Our target was an SseB protein N-terminal domain-containing protein from Micromonosporaceae: MESLTDGLPAGEAVLLVDPEWESDEEGAEPPIEAVVGVWPVGPDGTTGRFRSNPEYFPHFEESPSDPVDAMLRLALDGDTEMARLRTVLCDSTFALAMNGDGNPLVDRSPDDVLCVIVATSAPHRARVAAPDWRLTDLDQLLAVTAAEGYDALVNPGGPAPARLTVDFLRETAGGAGQDLPGPQRAVGRDGR

The starting binder was a nanobody of 120 residues: QVQLVESGGGLVQAGGSLRLSCAASGFTMGIQAMAWFRRAPGKEREFVAYIRWDDGSAEYTDSVKGRFTISRDHAKNTVSLQMNSLRPEDTAVYYCAKILELYDIYHFYWGQGTRVTVSA

Structure prediction before any mutation:
């Protein structure tokens, strides 16, 4: 049987734990099914590649369905480092909502920005009325958003919906020095 | 920790007015914008009004333009919606929303809603 920590030095991993799980005692270890995944930590303290836990089970009604869902929840509460969030996004698959003509579905975010619609799991897809879906990795999602200058609205209708800007996606994918064909945003960095 | 508390809903006759208020608490980060949405019975939640926190510029859905006014109060961390010339089709649960920016990620918070009923 393979463990999430196989091949890692003992005590050199950070756990992503279901935010809805609460221990009765400080320092109590979570059960394996409450662990969404892990980051190995290198000898110099650097965060390694995220490893999702296939034994994770969302036990509570508000438990995250997947690692991206969990990380957006924790980022909202200020409980995670941005580097860790980026590693999860780099290791994730996103369902892109498609309209009936083979183009991405575009809608407005709550803050009135045109976005492609993204879901990270089946429960999140169920909240979106779309005739079709296409699975993408982060690079593919970036290519779609950058081509039209749309942002990505992740998990609309869920407990932690978020709009990810094209610039955020580009930075996360490590696309420094990579220019995608198509329009670039012309507005200032903060859009204000 | 972050809480949005709506108030000011109730029963009013057509042609009447109501003022909704939304207070935000538990903040540790800045506010990009605040908005009002509504959900009529059997319908999806829809946008009503939006206000940018920094400069106070506002946008409205067409069906409420000229009748509804959104405003903000920096000192109290509140947003208000003045609703005049109310119509039965304005009957809905009204939700306050906060938009929070963190590192080019825009998170959306929702209040629990306040019911507005406009009788004919």
């Amino acid at each position: 049987m393979e463990s999430l920590t196989d091949g890692l030095p003992a005590g050199e991993a950070v756990l992503l734990v279901d935010p809805e799980w609460e221990s009765d005692e400080e320092g109590a270890e979570p059960p394996i099914e409450a662990v969404v995944g892990v980051w190995p930590v290198g000898p110099d303290g650097t965060t390694g590649r995220f490893r999702s836990n296939p034994e994770y089970f969302p036990h509570f009604e508000e438990s995250p369905s997947d690692p991206v869902d969990a990380m957006l929840r924790l980022a909202l509460d200020g409980d995670t480092e941005m580097a860790r969030l980026r590693t999860v996004l780099c290791d994730s698959t996103f369902a892109l909502a498609m309209n009936g003509d083979g183009n991405p579905l575009v809608d407005r975010s709550p803050d009135d920005v045109l976005c492609v619609i993204v879901a990270t799991s089946a429960p999140h897809r169920a909240r979106v009325a779309a005739p079709d879906w296409r699975l993408t990795d982060l690079d593919q999602l970036l290519a779609v958003t950058a081509a039209e200058g749309y942002d990505a609205l992740v998990n609309p209708g869920g407990p932690a919906p978020a709009r990810l800007t094209v610039d955020f996606l580009r930075e996360t994918a490590g696309g420094a020095g990579q220019d995608l064909p198509g329009p670039q945003r012309a507005v200032g960095r903060d859009g204000r | 920790q972050v809480q949005l508390v709506e108030s000011g809903g109730g029963l009013v006759q057509a042609g009447g007015s109501l003022r909704l208020s939304c207070a935000a608490s538990g903040f540790t980060m800045g506010i990009q914008a605040m908005a009002w949405f509504r959900r009529a019975p059997g319908k999806e939640r829809e946008f009503v009004a939006y206000i940018r926190w920094d400069d106070g510029s506002a946008e409205y859905t067409d069906s409420v333009k000229g009748r509804f006014t959104i405003s903000r109060d920096h000192a109290k961390n509140t947003v208000s919606l003045q609703m005049n010339s109310l119509r039965p089709e304005d009957t809905a649960v009204y939700y306050c929303a906060k938009i929070l920016e963190l590192y080019d990620i825009y998170h959306f918070y929702w209040g629990q809603g306040t019911r507005v009923t406009v009788s004919a």

The site combined helical target residues (L72, M82, F168), a stretch from P161 to T165 with a short strand at its centre, and loops carrying L76, P110 and D111. The nanobody met it mainly through CDR3, joined by framework residues F37 and W110. Numbering runs sequentially along each chain, without an antibody scheme.

Every structure and every effect on binding here came from computation, not experiment. Each variant was compared with its parent, the best design up to that point.

We begin in CDR3 with E101→W, replacing a glutamate that had no steady contact with the target. In this variant, the predicted interaction was weakened. The complex could not be modelled with confidence, so no contacts explained the loss, and E101 stayed.

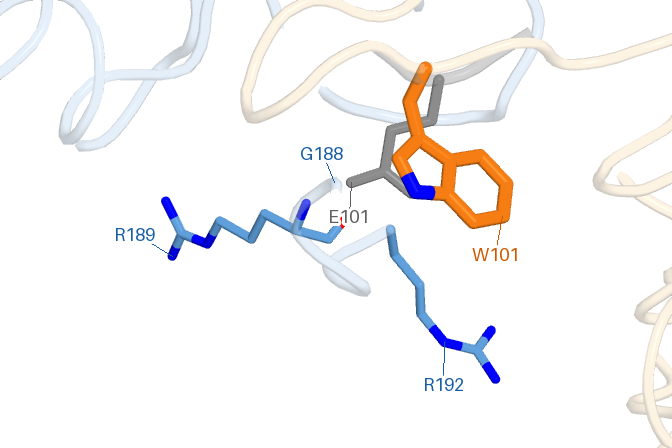
E101→W is shown near target G188, R189 and R192, with the old side chain in gray, the new one in orange and target residues in blue. Only one of the repeated predictions is pictured each time, with dashes for its possible hydrogen bonds; the text follows the consensus of the predictions, so the two can differ.

F108→S replaced a CDR3 ring that lay against target P110, D111, P161, A162 and R163. Predicted affinity was reduced. No reliable binding geometry emerged, but a small, polar serine probably could not span the gap between loop and strand as the ring had.

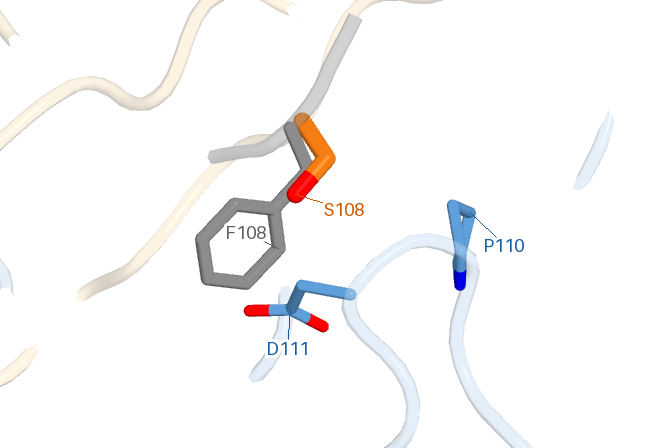
F108→S is shown with target P110 and D111, the old binder laid onto the new pose.

Y106→R changed a CDR3 tyrosine that rested on target R163 and T165 and shared a backbone hydrogen bond with R163. Binding was expected to decrease relative to the parent. The new arrangement was uncertain, though placing a positive charge beside the target's arginine was one plausible cost.

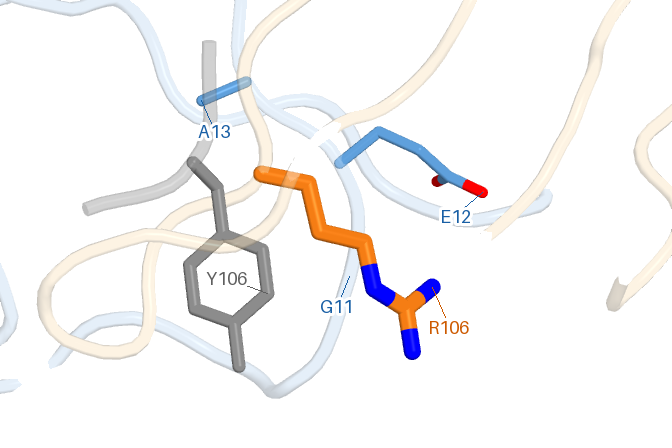
Y106→R is shown with target G11, E12 and A13, the old binder laid onto the new pose.

Next door, I105→L altered a side chain nestled among target M82, L164 and F168. The prediction was for weaker binding, with no dependable placement of the binder. Leucine has the same size as isoleucine but branches farther from the backbone, which suggests that shape mattered on this hydrophobic patch.

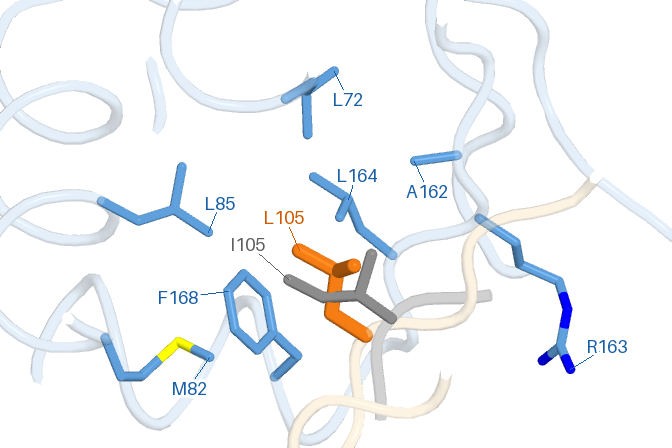
I105→L is shown among target residues including M82, L164 and F168.

I105→W put a much larger side chain in place of the same isoleucine, facing target M82, L164 and F168. Here the modelled interaction was weakened, again without a trustworthy structure. Tryptophan may have been too bulky for a space that suited isoleucine, and I105 was kept.

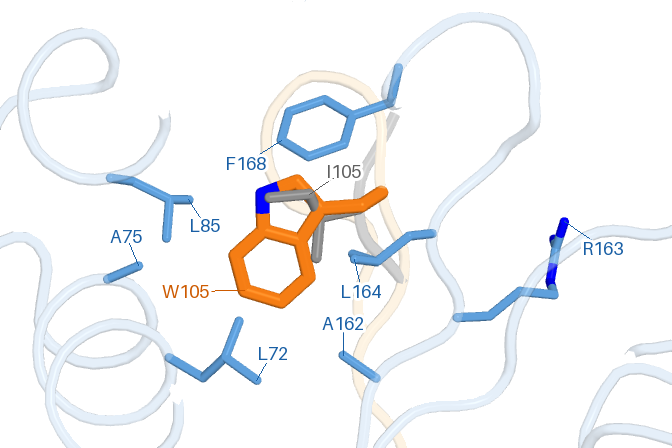
I105→W is shown among target residues including L72, L85, L164 and F168.

Over in CDR2, R52→Y replaced an arginine with no lasting target contact. Computed affinity was essentially unchanged. The tyrosine found no steady partner either, consistent with a position that contributed little to the interface, so the parent remained as it was.

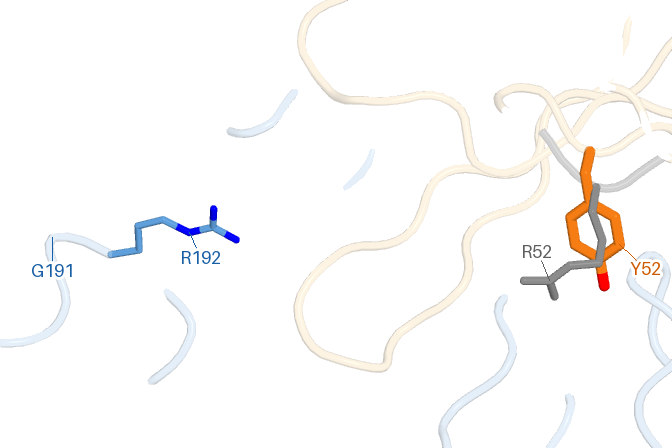
R52→Y is shown near target G191 and R192.

F108→I exchanged the ring between the target's P110 loop and the stretch from P161 to R163 for a branched aliphatic group. Binding was expected to fall below the parent's. The new contacts could not be assigned reliably, but hydrophobicity alone appeared insufficient here.

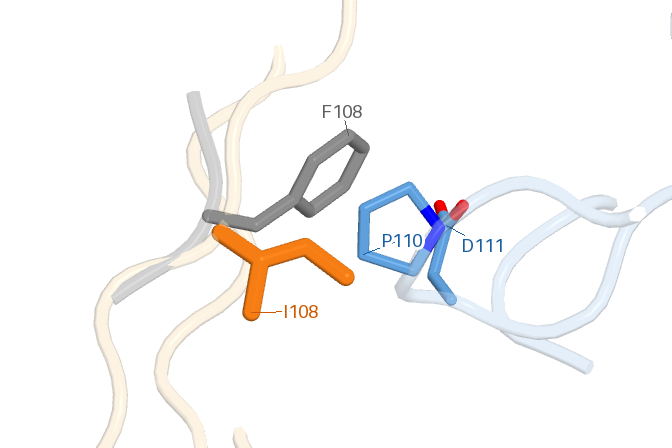
F108→I is shown with target P110 and D111, the old binder superimposed on the new pose.

F108→Q offered that same surface a flexible amide instead of the ring. The computed verdict was weaker binding, and the binder's position was left uncertain. Glutamine can form hydrogen bonds, but it presumably lacked the broad face that phenylalanine presented to the target's prolines.

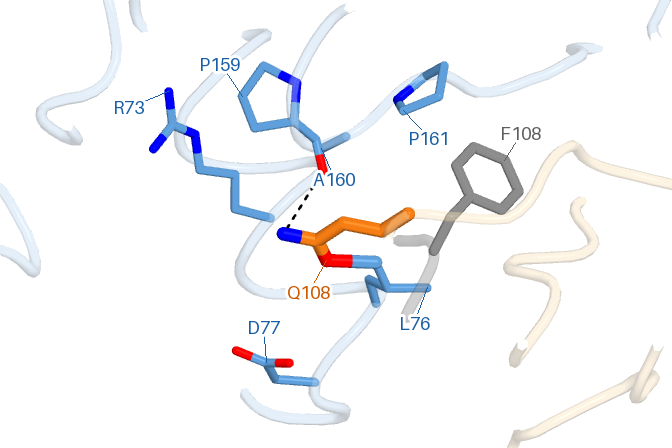
F108→Q is shown with target residues including R73, L76 and P161, the old binder superimposed on the new pose.

L100→V shortened a CDR3 leucine that only grazed target L76. In this variant, the predicted interaction was greatly strengthened, and it became the parent. The valine had no steady target contact, so direct contacts did not explain the gain. Its smaller, beta-branched side chain may have helped CDR3 adopt a suitable shape.

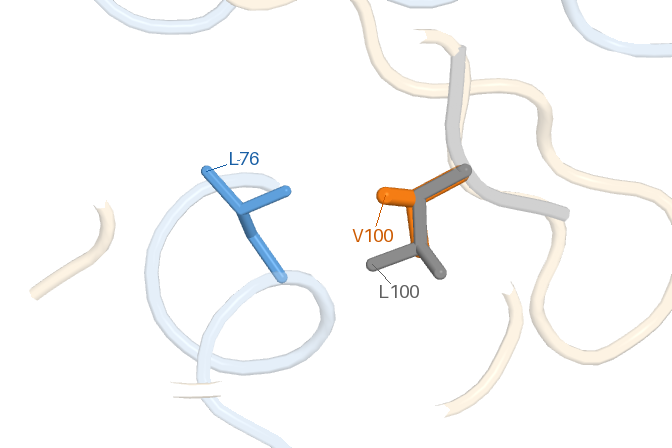
L100→V is shown beside target L76.

With V100 in place, F108→M replaced a ring that now touched target S109 and L153 as well as P110, D111, P161, A162 and R163. The backbone of binder F108 also formed a hydrogen bond with that of target P161. Predicted affinity after the substitution was sharply reduced. No convincing model of the complex resulted, but flexible methionine was probably a poor stand-in for a rigid, flat ring.

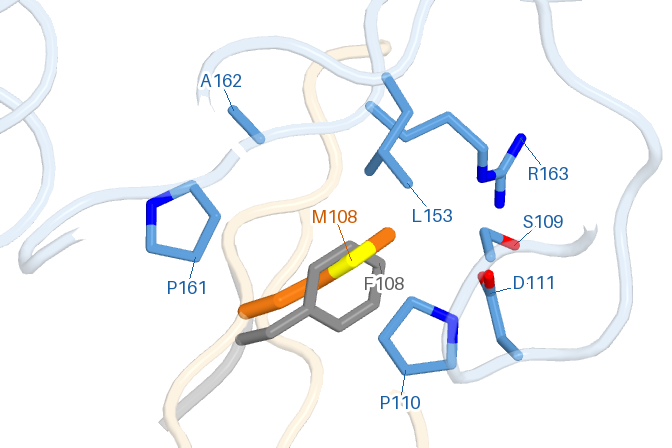
F108→M is shown among target residues including P110, D111, L153 and R163.

F108→L put leucine into that same cluster of loop and strand contacts. Binding was expected to decrease relative to the parent. Leucine kept the backbone bond to target P161, but its packing shrank to P110 alone. The binder shifted, bringing its F47 against target D112 and its I105 against M82, while its E44 approached the like-charged target D107. Lost ring packing, perhaps with some repulsion, seemed to outweigh the added contacts.

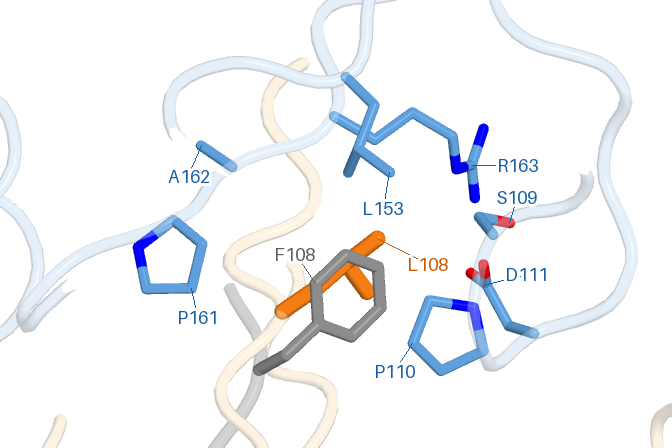
F108→L is shown among target residues including P110, D111 and P161.

H107→L changed a CDR3 histidine lying against target A75 and L76. The prediction was for much weaker binding. Leucine kept both contacts and reached target L72, and binder D104 gained a hydrogen bond from its backbone to target T165. However, the binder moved, and its F108 lost touch with target L153. Extra local packing may have come at the expense of the neighbouring ring's fit.

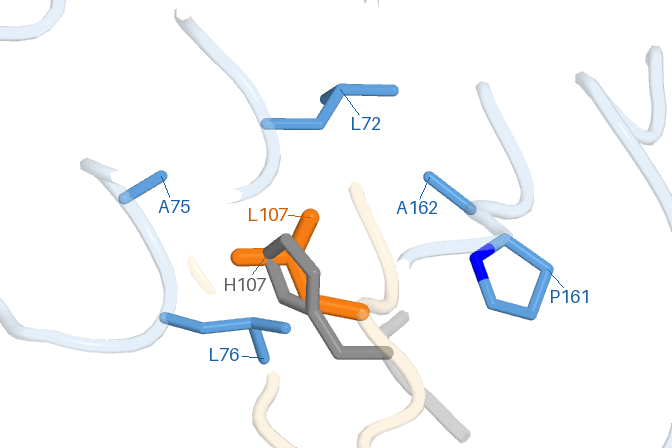
H107→L is shown with target L72, A75, L76, P161 and A162.

D104→N removed the charge from a CDR3 aspartate that, in this parent, leaned on target F168. The modelled interaction was strengthened, and N104 was carried forward with V100. Asparagine touched both T165 and F168 on the target, and its backbone formed a hydrogen bond to T165. A neutral amide probably sat more comfortably against the aromatic ring. The binder also shifted, separating its E59 from the like-charged target D190, but that had happened in the two preceding variants too and was unlikely to explain the gain alone.

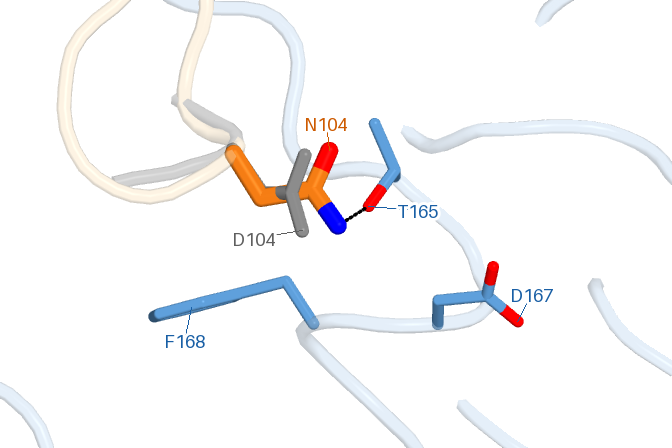
D104→N is shown with target T165, D167 and F168.

F108→Y added a hydroxyl to the ring that contacted target P110, D111, L153, P161, A162 and R163. Predicted affinity improved, making this variant the parent. Tyrosine preserved all that packing and the backbone bond to P161, while adding hydrogen bonds to target D111 and R163. The likely advantage was a polar tip that could engage these charged neighbours while the ring stayed seated.

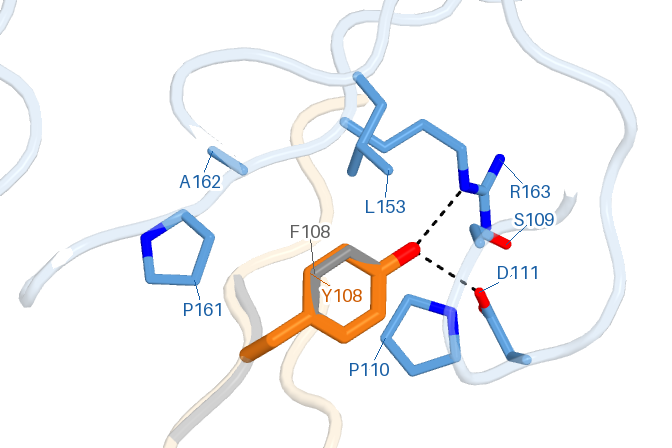
F108→Y is shown among target residues including P110, D111, P161 and R163.

Y108→V put a short, branched side chain where tyrosine had bridged loop and strand and bonded to target D111 and R163. Binding was expected to drop far below the parent's. The resulting geometry was unreliable, but valine offered neither ring nor hydroxyl, which probably accounted for the loss. Y108 stayed.

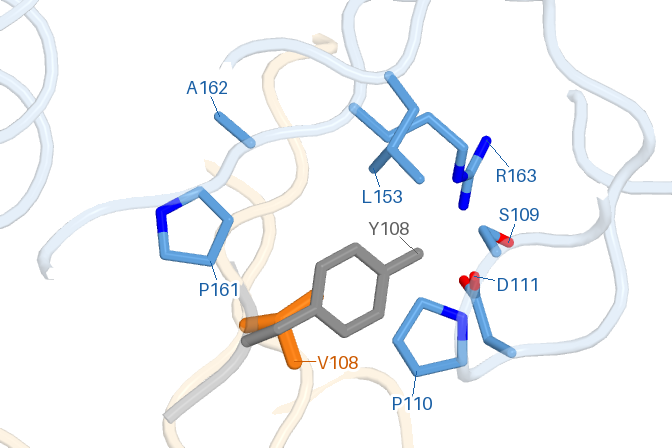
Y108→V is shown among target residues including P110, D111, L153 and R163.

I99→Y enlarged a CDR3 residue that rested against target D111. The computed verdict was weaker binding, so I99 was retained. The tyrosine touched target P110 and D111 and formed a hydrogen bond to the backbone of P110. Meanwhile, binder F37 lost its contact with P110, and binder Y50 lost its contact with D111. The larger residue seemed to crowd its own neighbours away from the loop.

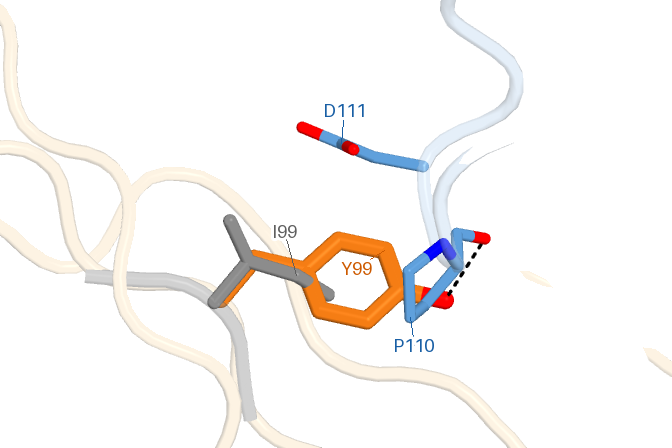
I99→Y is shown with target P110 and D111.

The best design overall was L100→V/D104→N/F108→Y, which had a confidently modelled interface and was predicted to bind far better than the start: QVQLVESGGGLVQAGGSLRLSCAASGFTMGIQAMAWFRRAPGKEREFVAYIRWDDGSAEYTDSVKGRFTISRDHAKNTVSLQMNSLRPEDTAVYYCAKIVELYNIYHYYWGQGTRVTVSA

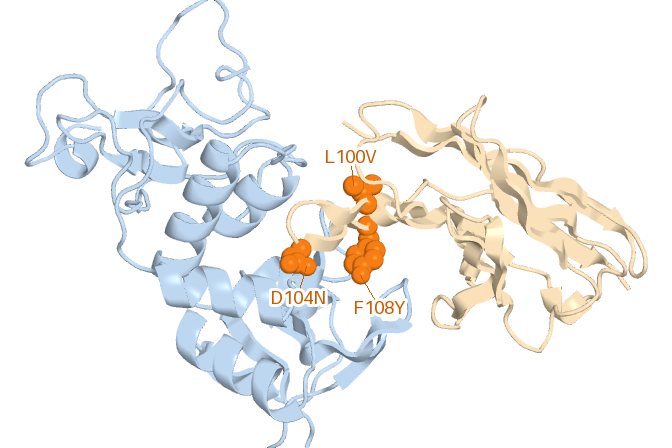
The whole final complex is shown with the target in pale blue, the binder in pale orange and the side chains of L100→V/D104→N/F108→Y as orange spheres.

So what does this target want from a binder? The predictions favored a CDR3 that paired its backbone with the target's, through binder N104, Y106 and Y108 opposite target T165, R163 and P161. At binder position 108 they favored an aromatic ring, best of all tyrosine, which could also bond to target D111 and R163. They preferred isoleucine at 105 against target M82, L164 and F168, neutral asparagine over aspartate at 104, and tyrosine over arginine at 106. Valine at 100 and histidine at 107 were each preferred to leucine, perhaps for loop shape, since neither made steady contact in the final model.

Around this core, binder Y103 lay against target D77, G78 and M82, binder F37 and W110 met target P110, and binder Y50 and I99 met target D111. Of these, only position 99 was varied. The predictions argued against removing the ring at 108, changing the branching at 105, or introducing bulky aromatics at 99, 101 or 105. They also gave reason to be wary of any new contact that cost a neighbouring residue its own.